Design review of a minibinder against a Bacteroidales acyltransferase

The target is an acyltransferase from Bacteroidales, with the sequence: MKGTTFARKKIILGKNVQFGQYCHVDTDITLGNNVLIAGRVCFIDKYGHQFNKVGQTIWDSESKKGETIIIGDDVWICDGAFILSGCRVGNGSILTARSVLTHDIPECEIWGGVPARKIKDRFLNEKDKKEHLNYLNRIRNECRSCSERRF

The starting minibinder is: SHLDLYIRAVQRKDADGKTVTLRITITIDGGETETFEFEITKDSERTLTRTATINGYRVRVIVDGLDGITDEDLANPDLLNITVIIEIEPAN

Here is the predicted structure of the unmutated complex.
Amino acid sequence: MKGTTFARKKIILGKNVQFGQYCHVDTDITLGNNVLIAGRVCFIDKYGHQFNKVGQTIWDSESKKGETIIIGDDVWICDGAFILSGCRVGNGSILTARSVLTHDIPECEIWGGVPARKIKDRFLNEKDKKEHLNYLNRIRNECRSCSERRF
Amino acid sequence: SHLDLYIRAVQRKDADGKTVTLRITITIDGGETETFEFEITKDSERTLTRTATINGYRVRVIVDGLDGITDEDLANPDLLNITVIIEIEPAN
Repeated sequence: MKGTTFARKKIILGKNVQFGQYCHVDTDITLGNNVLIAGRVCFIDKYGHQFNKVGQTIWDSESKKGETIIIGDDVWICDGAFILSGCRVGNGSILTARSVLTHDIPECEIWGGVPARKIKDRFLNEKDKKEHLNYLNRIRNECRSCSERRF
Repeated sequence: SHLDLYIRAVQRKDADGKTVTLRITITIDGGETETFEFEITKDSERTLTRTATINGYRVRVIVDGLDGITDEDLANPDLLNITVIIEIEPAN
């Protein structure tokens, strides 16, 4: 059996980011600010092998690299969750423990299950959600070292 | 073809009020832990880079966005907008 060539992994982090122990990383990842990734979280390439060509076995199939997983600001990925390549987790959102994420999570939503589905909104009403998102945007944009370098 | 990672990236204002320390701790495949420390001051170049070998992998840690840092940024490190790029590949 021919060994697989290891591709470079690129992980881009904002401020205040933590991965817990034993996170399995099979994709590139971009994370925003204030992100908690718990232990045993898996970032999985969902398009490993072509599987739908008649007359071709999986063994002989071509494999393709999955797309980067994108995690926004103020995100909590709970213990043992699986995230498939190409998924985006919106700002302020939460993926519950042992969930399998196969689609994007909108902003400020709590998702869970296998496959993951919306459980509920993080905030009671649209006003609180909007205030929270405005706060996140404000703290990102008030950084004096990034967007207003005129001093 | 995959990595089992632990990563912790935190920043703290130092007691002198003129330095922020960014500490990035990485473990790969349950092996030894490596800690990268970056001191951020008003004199920092835009980009700081450290390289180490961790459990048979070459790891390059790049901290970007360090130019134009002010006294206010150093007093309030949550205002710092830095990017950390971690590149990992086999050492051989």

All structures and binding outcomes described here are computed predictions, not measurements.

Round 1 mutates binder leucine 80 to tryptophan, and the variant is predicted to bind the target about equally well. This loop residue hydrogen bonds to target Lys15 through its backbone, which either side chain allows. The large indole finds no packing of its own, and new contacts elsewhere, including a hydrogen bond from binder Asn81 to target Asn33, bring no evident benefit. The starting design remains the parent sequence.

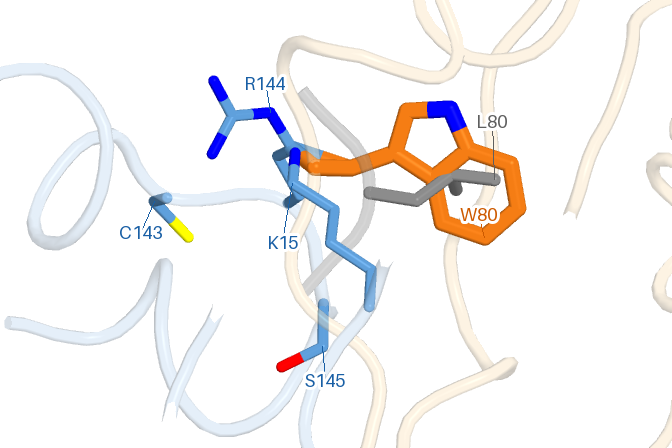
Leucine 80 to tryptophan, with the old side chain in gray, the new one in orange, and target Lys15, Cys143, Arg144 and Ser145 in blue. Dashes in these pictures mark polar contacts in a single prediction; the discussion ignores those that don't recur across predictions.

Round 2 changes binder leucine 5 to isoleucine and isoleucine 88 to asparagine. Against the parent sequence, the pair loses heavily on predicted binding. In the parent, Leu5 pairs its backbone with target Cys23 and rests against Val25, while binder Ile88 pairs with target Lys9. The variant cannot be placed reliably on the target. Asparagine is a poor strand former and may loosen the pairing, but the two effects cannot be separated.

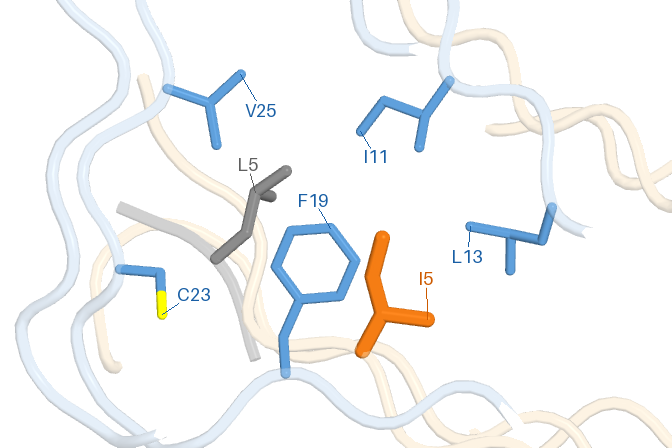
Leucine 5 to isoleucine, overlaid on the parent's pose beside target Ile11, Phe19, Cys23 and Val25.

Round 3 changes binder leucine 3 to arginine and arginine 8 to tyrosine, which is expected to leave the binder holding the target much less tightly. Leu3 lies against target Phe6 and Lys9 and pairs with Val25, and binder Arg8 hydrogen bonds to target Gln18. No dependable bound structure emerges for the variant. A charge in a partly hydrophobic spot or the loss of arginine's hydrogen bond could be responsible, and neither mutation is kept.

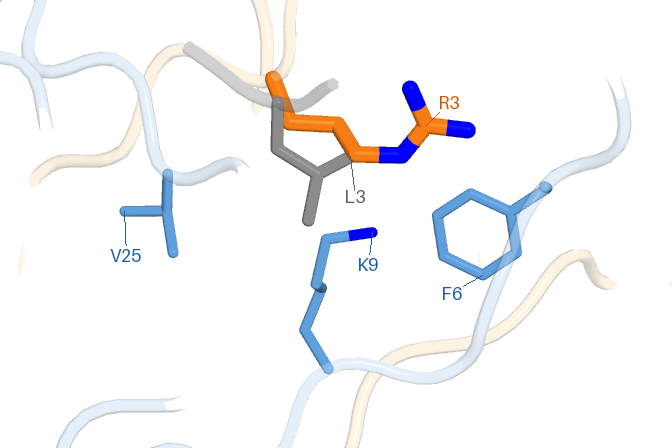
Leucine 3 to arginine, with target Phe6, Lys9 and Val25.

Round 4 changes binder valine 84 to threonine, and predicted affinity improves. Both residues pair their backbone with target Leu13 and touch that residue. Threonine preserves the branched shape that suits a strand while adding a hydroxyl. Elsewhere, binder Ala9 gains a backbone hydrogen bond with target Asn16, and binder Asp67 approaches the like charge of target Glu148. The unchanged local contacts do not explain the gain. Thr84 joins the parent sequence.

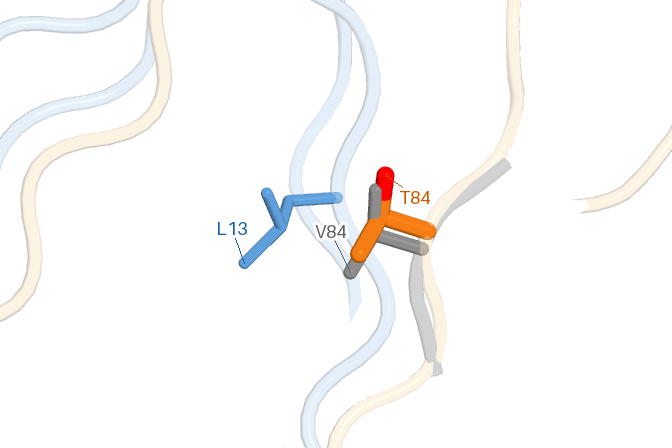
Valine 84 to threonine, beside target Leu13.

Round 5 changes binder threonine 25 to asparagine, leucine 48 to isoleucine and aspartate 73 to methionine. The variant beats the parent sequence on predicted affinity. Asp73 only grazes target Arg144, and none of the new residues holds a steady target contact. Target Glu148 loses both a salt bridge with binder Arg46 and its unfavorable closeness to binder Asp67. The contacts offer no clear cause, and all three mutations carry forward together.

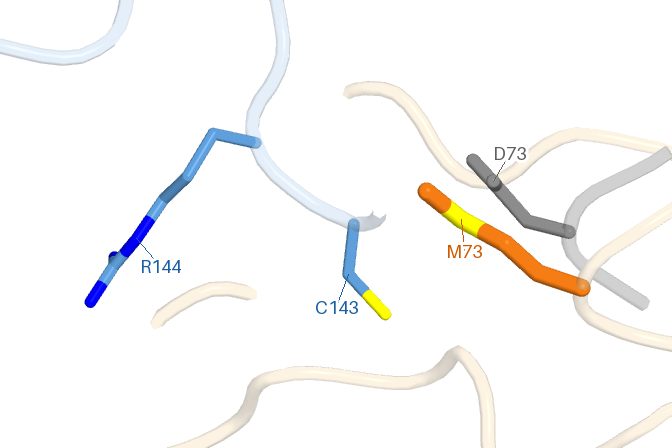
Aspartate 73 to methionine, with target Cys143 and Arg144.

Round 6 changes binder leucine 5 to phenylalanine, and this variant is predicted to bind the target less well. The ring keeps leucine's contacts with target Cys23 and Val25 and also reaches Ile11 and Phe19. Binder Ile7, however, loses its contact with target Ile11, suggesting that in this pose the larger side chain competes with its neighbor for the same hydrophobic patch. The parent sequence is unchanged.

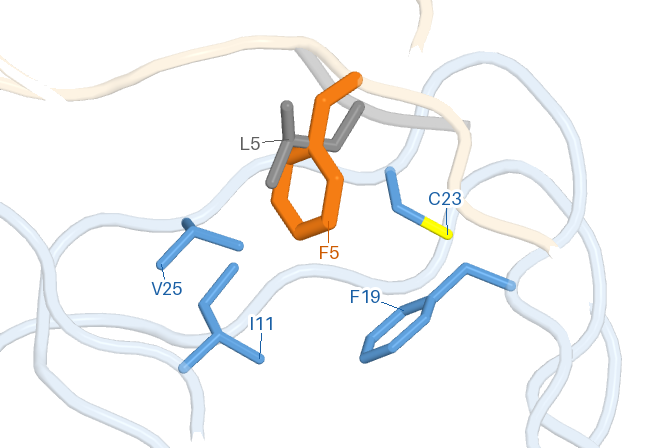
Leucine 5 to phenylalanine, among target Ile11, Phe19, Cys23 and Val25.

Round 7 changes binder leucine 80 to tyrosine, glutamate 87 to isoleucine and glutamate 89 to glutamine. The set loses to the parent sequence on modelled binding. Tyr80 keeps the backbone bond to target Lys15 and adds contact with Cys143. Binder Ile87 and Gln89 still lie against target Arg8, but neither can form the salt bridge that each glutamate makes with it. Lost charge pairing is a plausible cause, though it is not tested alone. The set is dropped.

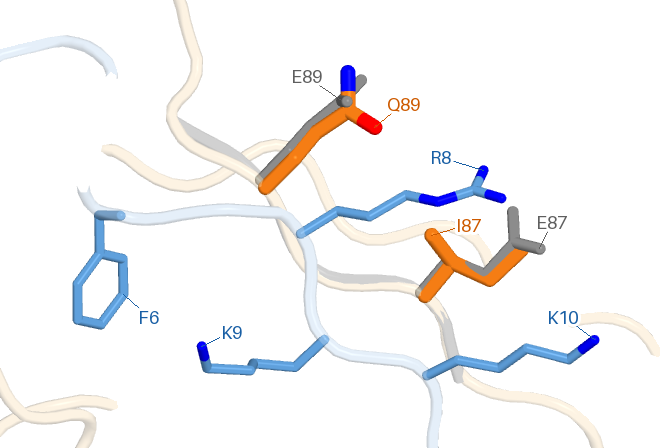
Glutamate 87 to isoleucine and glutamate 89 to glutamine, with target Phe6, Arg8, Lys9 and Lys10.

Round 8 changes binder leucine 5 to phenylalanine, isoleucine 7 to methionine and arginine 8 to glutamate, leaving predicted binding far weaker. Phe5 sits as in round 6, and Met7 touches target Leu13, Val17 and Phe19 where isoleucine touches Ile11 and Phe19. Binder Glu8 lacks arginine's hydrogen bond to target Gln18, and binder Ala9 loses its backbone pairing with target Val17. The added hydrophobic contact seems unable to offset a fraying strand, and the parent sequence stays.

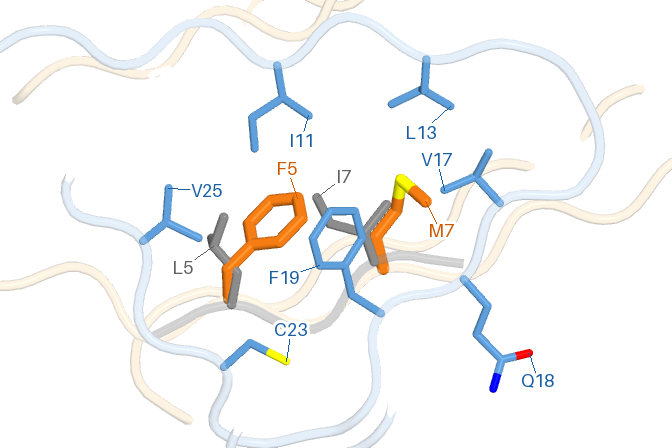
Leucine 5 to phenylalanine and isoleucine 7 to methionine, with target Ile11, Leu13, Val17, Phe19 and Val25.

Round 9 changes binder leucine 5 to phenylalanine and isoleucine 82 to aspartate, and the computed affinity rises. The pose moves, with the binder's first strand sliding two residues along the target. Phe5 now lies against target Lys9 and Val25 and takes over the backbone pairing with Val25 from binder Leu3. Binder Tyr6 gains contact with target Tyr22 and His24, while binder Asp4 comes near the like charge of target Asp26.

Binder Ile82 brushes target Leu13, Gly14 and Lys15, and the aspartate brushes only Lys15. Since Phe5 alone fares worse on the same parent, Asp82 makes the difference here, perhaps indirectly by favoring the new strand register. Whether it helps without Phe5 is untested. Both mutations enter the parent sequence.

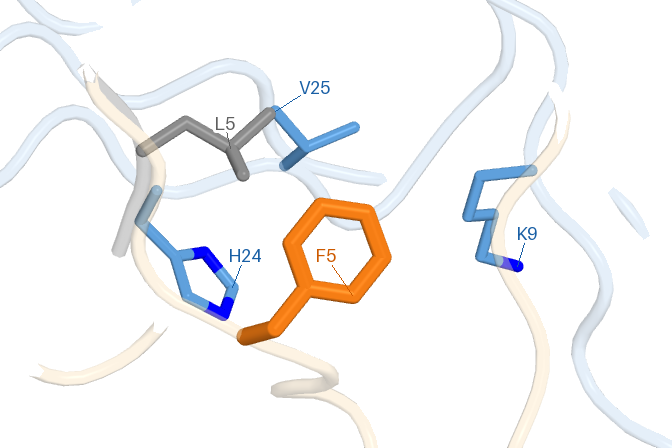
Leucine 5 to phenylalanine, with the earlier binder overlaid on the variant's pose near target Lys9, His24 and Val25.

Round 10 changes binder leucine 3 to arginine, and the variant falls far behind the parent sequence on predicted affinity. Leu3 makes only glancing contact with target Asp26, and arginine merely skims target Cys23 through Asp26. Yet the pose changes, with binder Phe5 leaving target Lys9 and pairing with Cys23 in place of Val25. The cost appears to come from this return to the earlier register. Leu3 is retained.

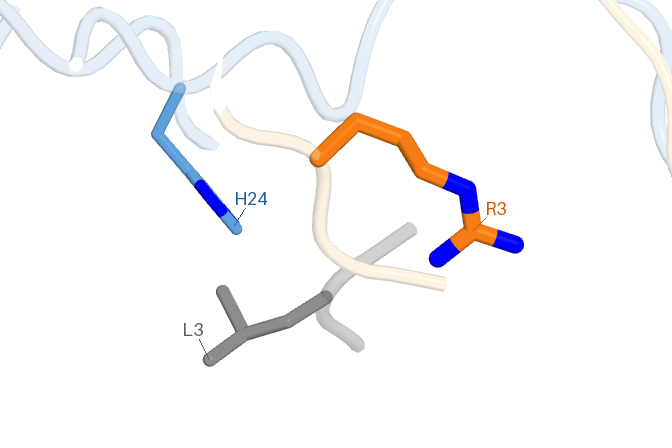
Leucine 3 to arginine, with the parent overlaid on the variant's pose near target His24.

Round 11 changes binder leucine 79 to valine, giving a variant that is expected to bind much worse. Leucine rests against target Glu142, whereas the shorter valine hardly reaches Glu142 or Lys15. The first strand also slips, and binder Leu3 reclaims target Val25 from binder Phe5. Leucine's reach in this loop may help steady the whole pose, and Leu79 stays.

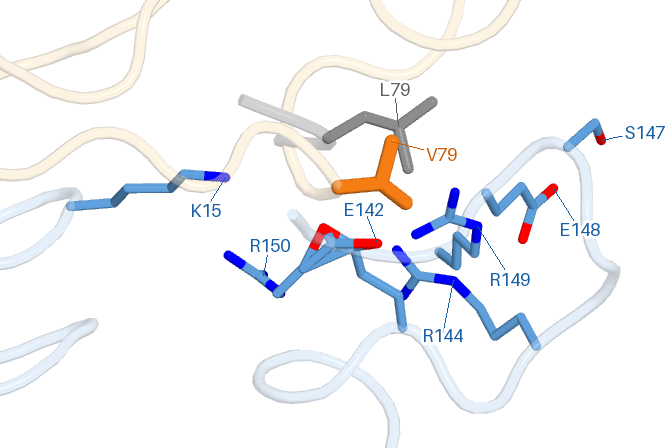
Leucine 79 to valine, with target residues including Lys15, Glu142 and Arg144.

Round 12 changes binder leucine 3 to lysine, threonine 83 to valine and isoleucine 86 to valine. Together they lose on computed binding by a wide margin. Lys3 gains a backbone hydrogen bond to target His24 but brings its positive charge close to target Lys9. Binder position 83 remains peripheral, and Val86 keeps the pairing with target Ile11. Binder Phe5 reverts to target Cys23, so repulsion and the changed register may both contribute. None of the three is kept.

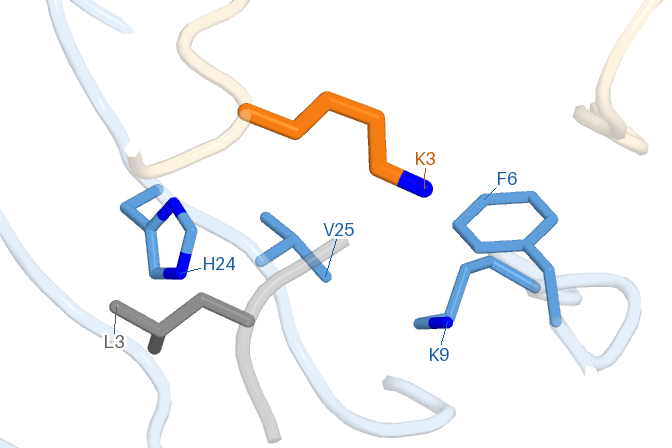
Leucine 3 to lysine, with the parent overlaid on the variant's pose near target Phe6, Lys9, His24 and Val25.

Round 13 changes binder aspartate 4 to tryptophan, aspartate 82 to tryptophan and glutamate 89 to tyrosine, which is predicted to loosen binding greatly. Trp4 removes the like-charge pair with target Asp26 and meets Tyr22 and His24, while binder Trp82 settles against target Lys15. Binder Tyr89 still touches target Arg8 but forms no salt bridge, and binder Phe5 returns to the earlier register. The extra aromatic surface apparently fails to cover these losses, and the set is discarded.

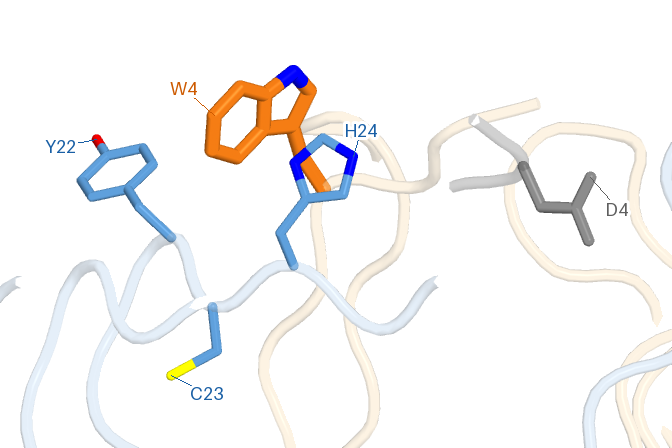
Aspartate 4 to tryptophan, with the parent overlaid on the variant's pose near target Tyr22, Cys23 and His24.

Round 14 changes binder leucine 79 to isoleucine, and modelled affinity is severely compromised. Firm contact with target Glu142 gives way to faint contact with Lys15, Glu142, Cys143 and Cys146, and binder Leu3 again pairs with target Val25. Isoleucine matches leucine in size but, like valine, branches next to the backbone, so shape seems to matter more here than volume. The parent sequence keeps Leu79.

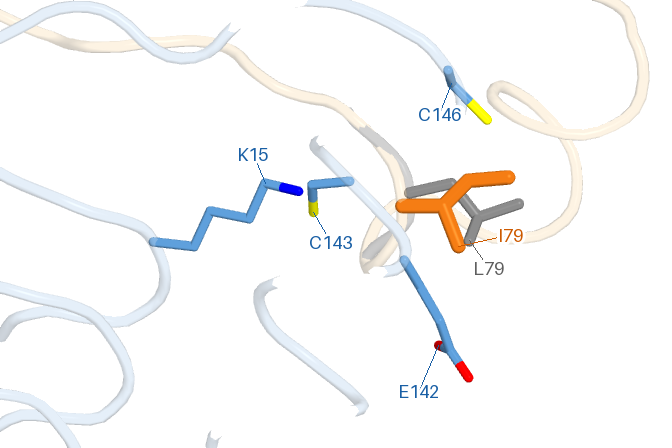
Leucine 79 to isoleucine, with target Lys15, Glu142, Cys143 and Cys146.

Round 15 changes binder isoleucine 86 to leucine, and the variant loses badly to the parent sequence on expected affinity. The backbone pairing with target Ile11 survives, but the first strand slides back, pairing binder Phe5 with target Cys23 and binder Ile7 with target Phe19. The contacts at position 86 do not explain this, although moving the branch point might alter packing between the strands. Ile86 is retained.

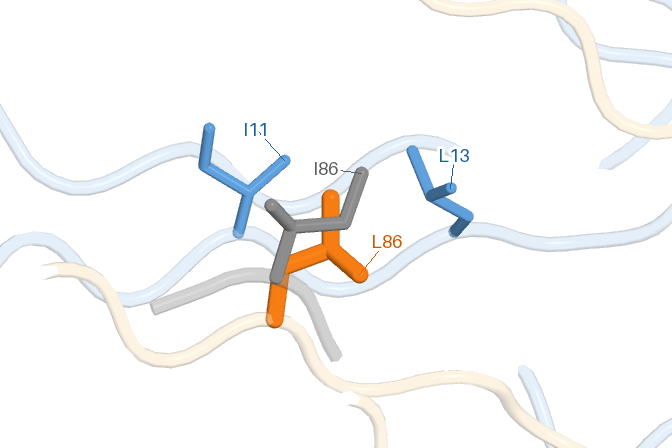
Isoleucine 86 to leucine, beside target Ile11 and Leu13.

Round 16 changes binder histidine 2 to tyrosine, leucine 3 to isoleucine and threonine 84 to isoleucine. The variant is predicted to bind far worse. Binder positions 2 and 3 only graze target Asp26 in the parent. Now Tyr2 lies against target His24 and Asp26, and binder Ile3 touches target Phe6 and takes the Val25 pairing from binder Phe5. Ile84 keeps threonine's contacts with target Leu13. A more engaged N-terminus may favor the earlier register, though no mutation is isolated. All three are dropped.

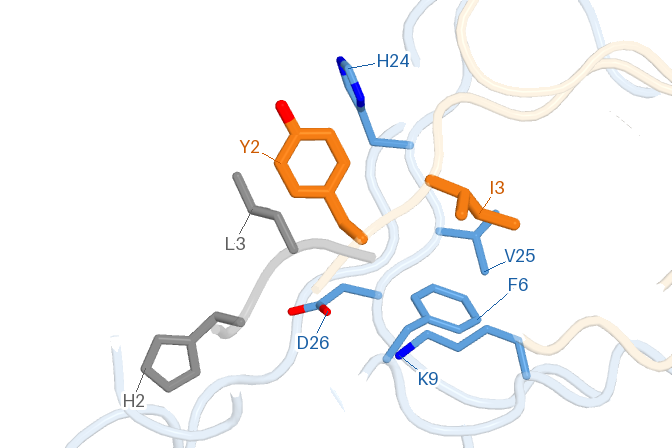
Leucine 3 to isoleucine and histidine 2 to tyrosine, with the parent overlaid on the variant's pose near target Phe6, His24, Val25 and Asp26.

Round 17 changes binder isoleucine 7 to threonine, methionine 73 to glutamine and threonine 83 to leucine. Against the parent sequence, the combination suffers a large loss in predicted binding. In the parent, Ile7 pairs with target Cys23, Met73 leans on target Cys146, and Thr83 skims target Ile12 and Leu13. The variant has no trustworthy placement. Making two hydrophobic interface residues polar is a possible cause, and the mutations are not kept.

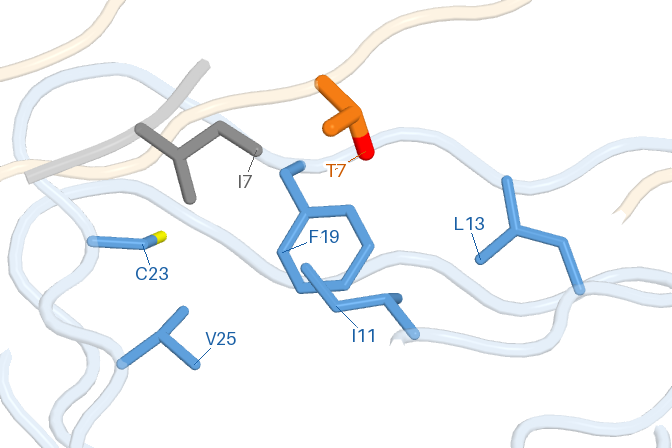
Isoleucine 7 to threonine, overlaid on the parent's pose beside target Ile11, Leu13, Phe19, Cys23 and Val25.

The best design overall comes from round 9 and is predicted to bind far better than the start, with a confidently modelled interface. It carries leucine 5 to phenylalanine, threonine 25 to asparagine, leucine 48 to isoleucine, aspartate 73 to methionine, isoleucine 82 to aspartate and valine 84 to threonine.

Its sequence is: SHLDFYIRAVQRKDADGKTVTLRINITIDGGETETFEFEITKDSERTITRTATINGYRVRVIVDGLDGITDEMLANPDLLNDTTIIEIEPAN

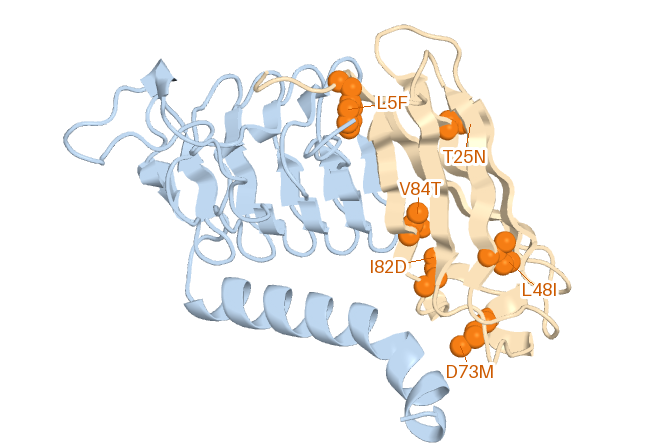
The final complex, with the target in pale blue, the binder in pale orange and side chains that differ from the start as orange spheres.

The predictions favor a binder that pairs two strands with the target's backbone. On one, binder Phe5, Ile7 and Ala9 pair with target Val25, Cys23 and Phe19. Binder Tyr6 lays an aromatic ring against target Tyr22 and His24, and the polar binder Gln11 hydrogen bonds to the backbone of target Gly14, Asn16 and Val17. Phenylalanine at position 5 is favored only alongside aspartate at 82.

On the other strand, binder Thr84, Ile86 and Ile88 pair with target Leu13, Ile11 and Lys9, and all three have side chains that branch next to the backbone. Glutamates at binder positions 87 and 89 appear to suit target Arg8. The preceding binder loop offers backbone hydrogen bonds to target Lys15 from positions 78 and 80. It tolerates tryptophan at 80 but favors leucine at 79, against target Glu142.

The predictions disfavor valine or isoleucine at binder position 79, leucine at 86 and a positive charge at 3. Polar replacements at 7 or 88 and removal of Glu89 also look risky, though they are seen only in combinations. Above all, the predictions favor preserving the first strand's shifted register, since every variant that slips out of it is expected to bind far worse, even when it gains new contacts.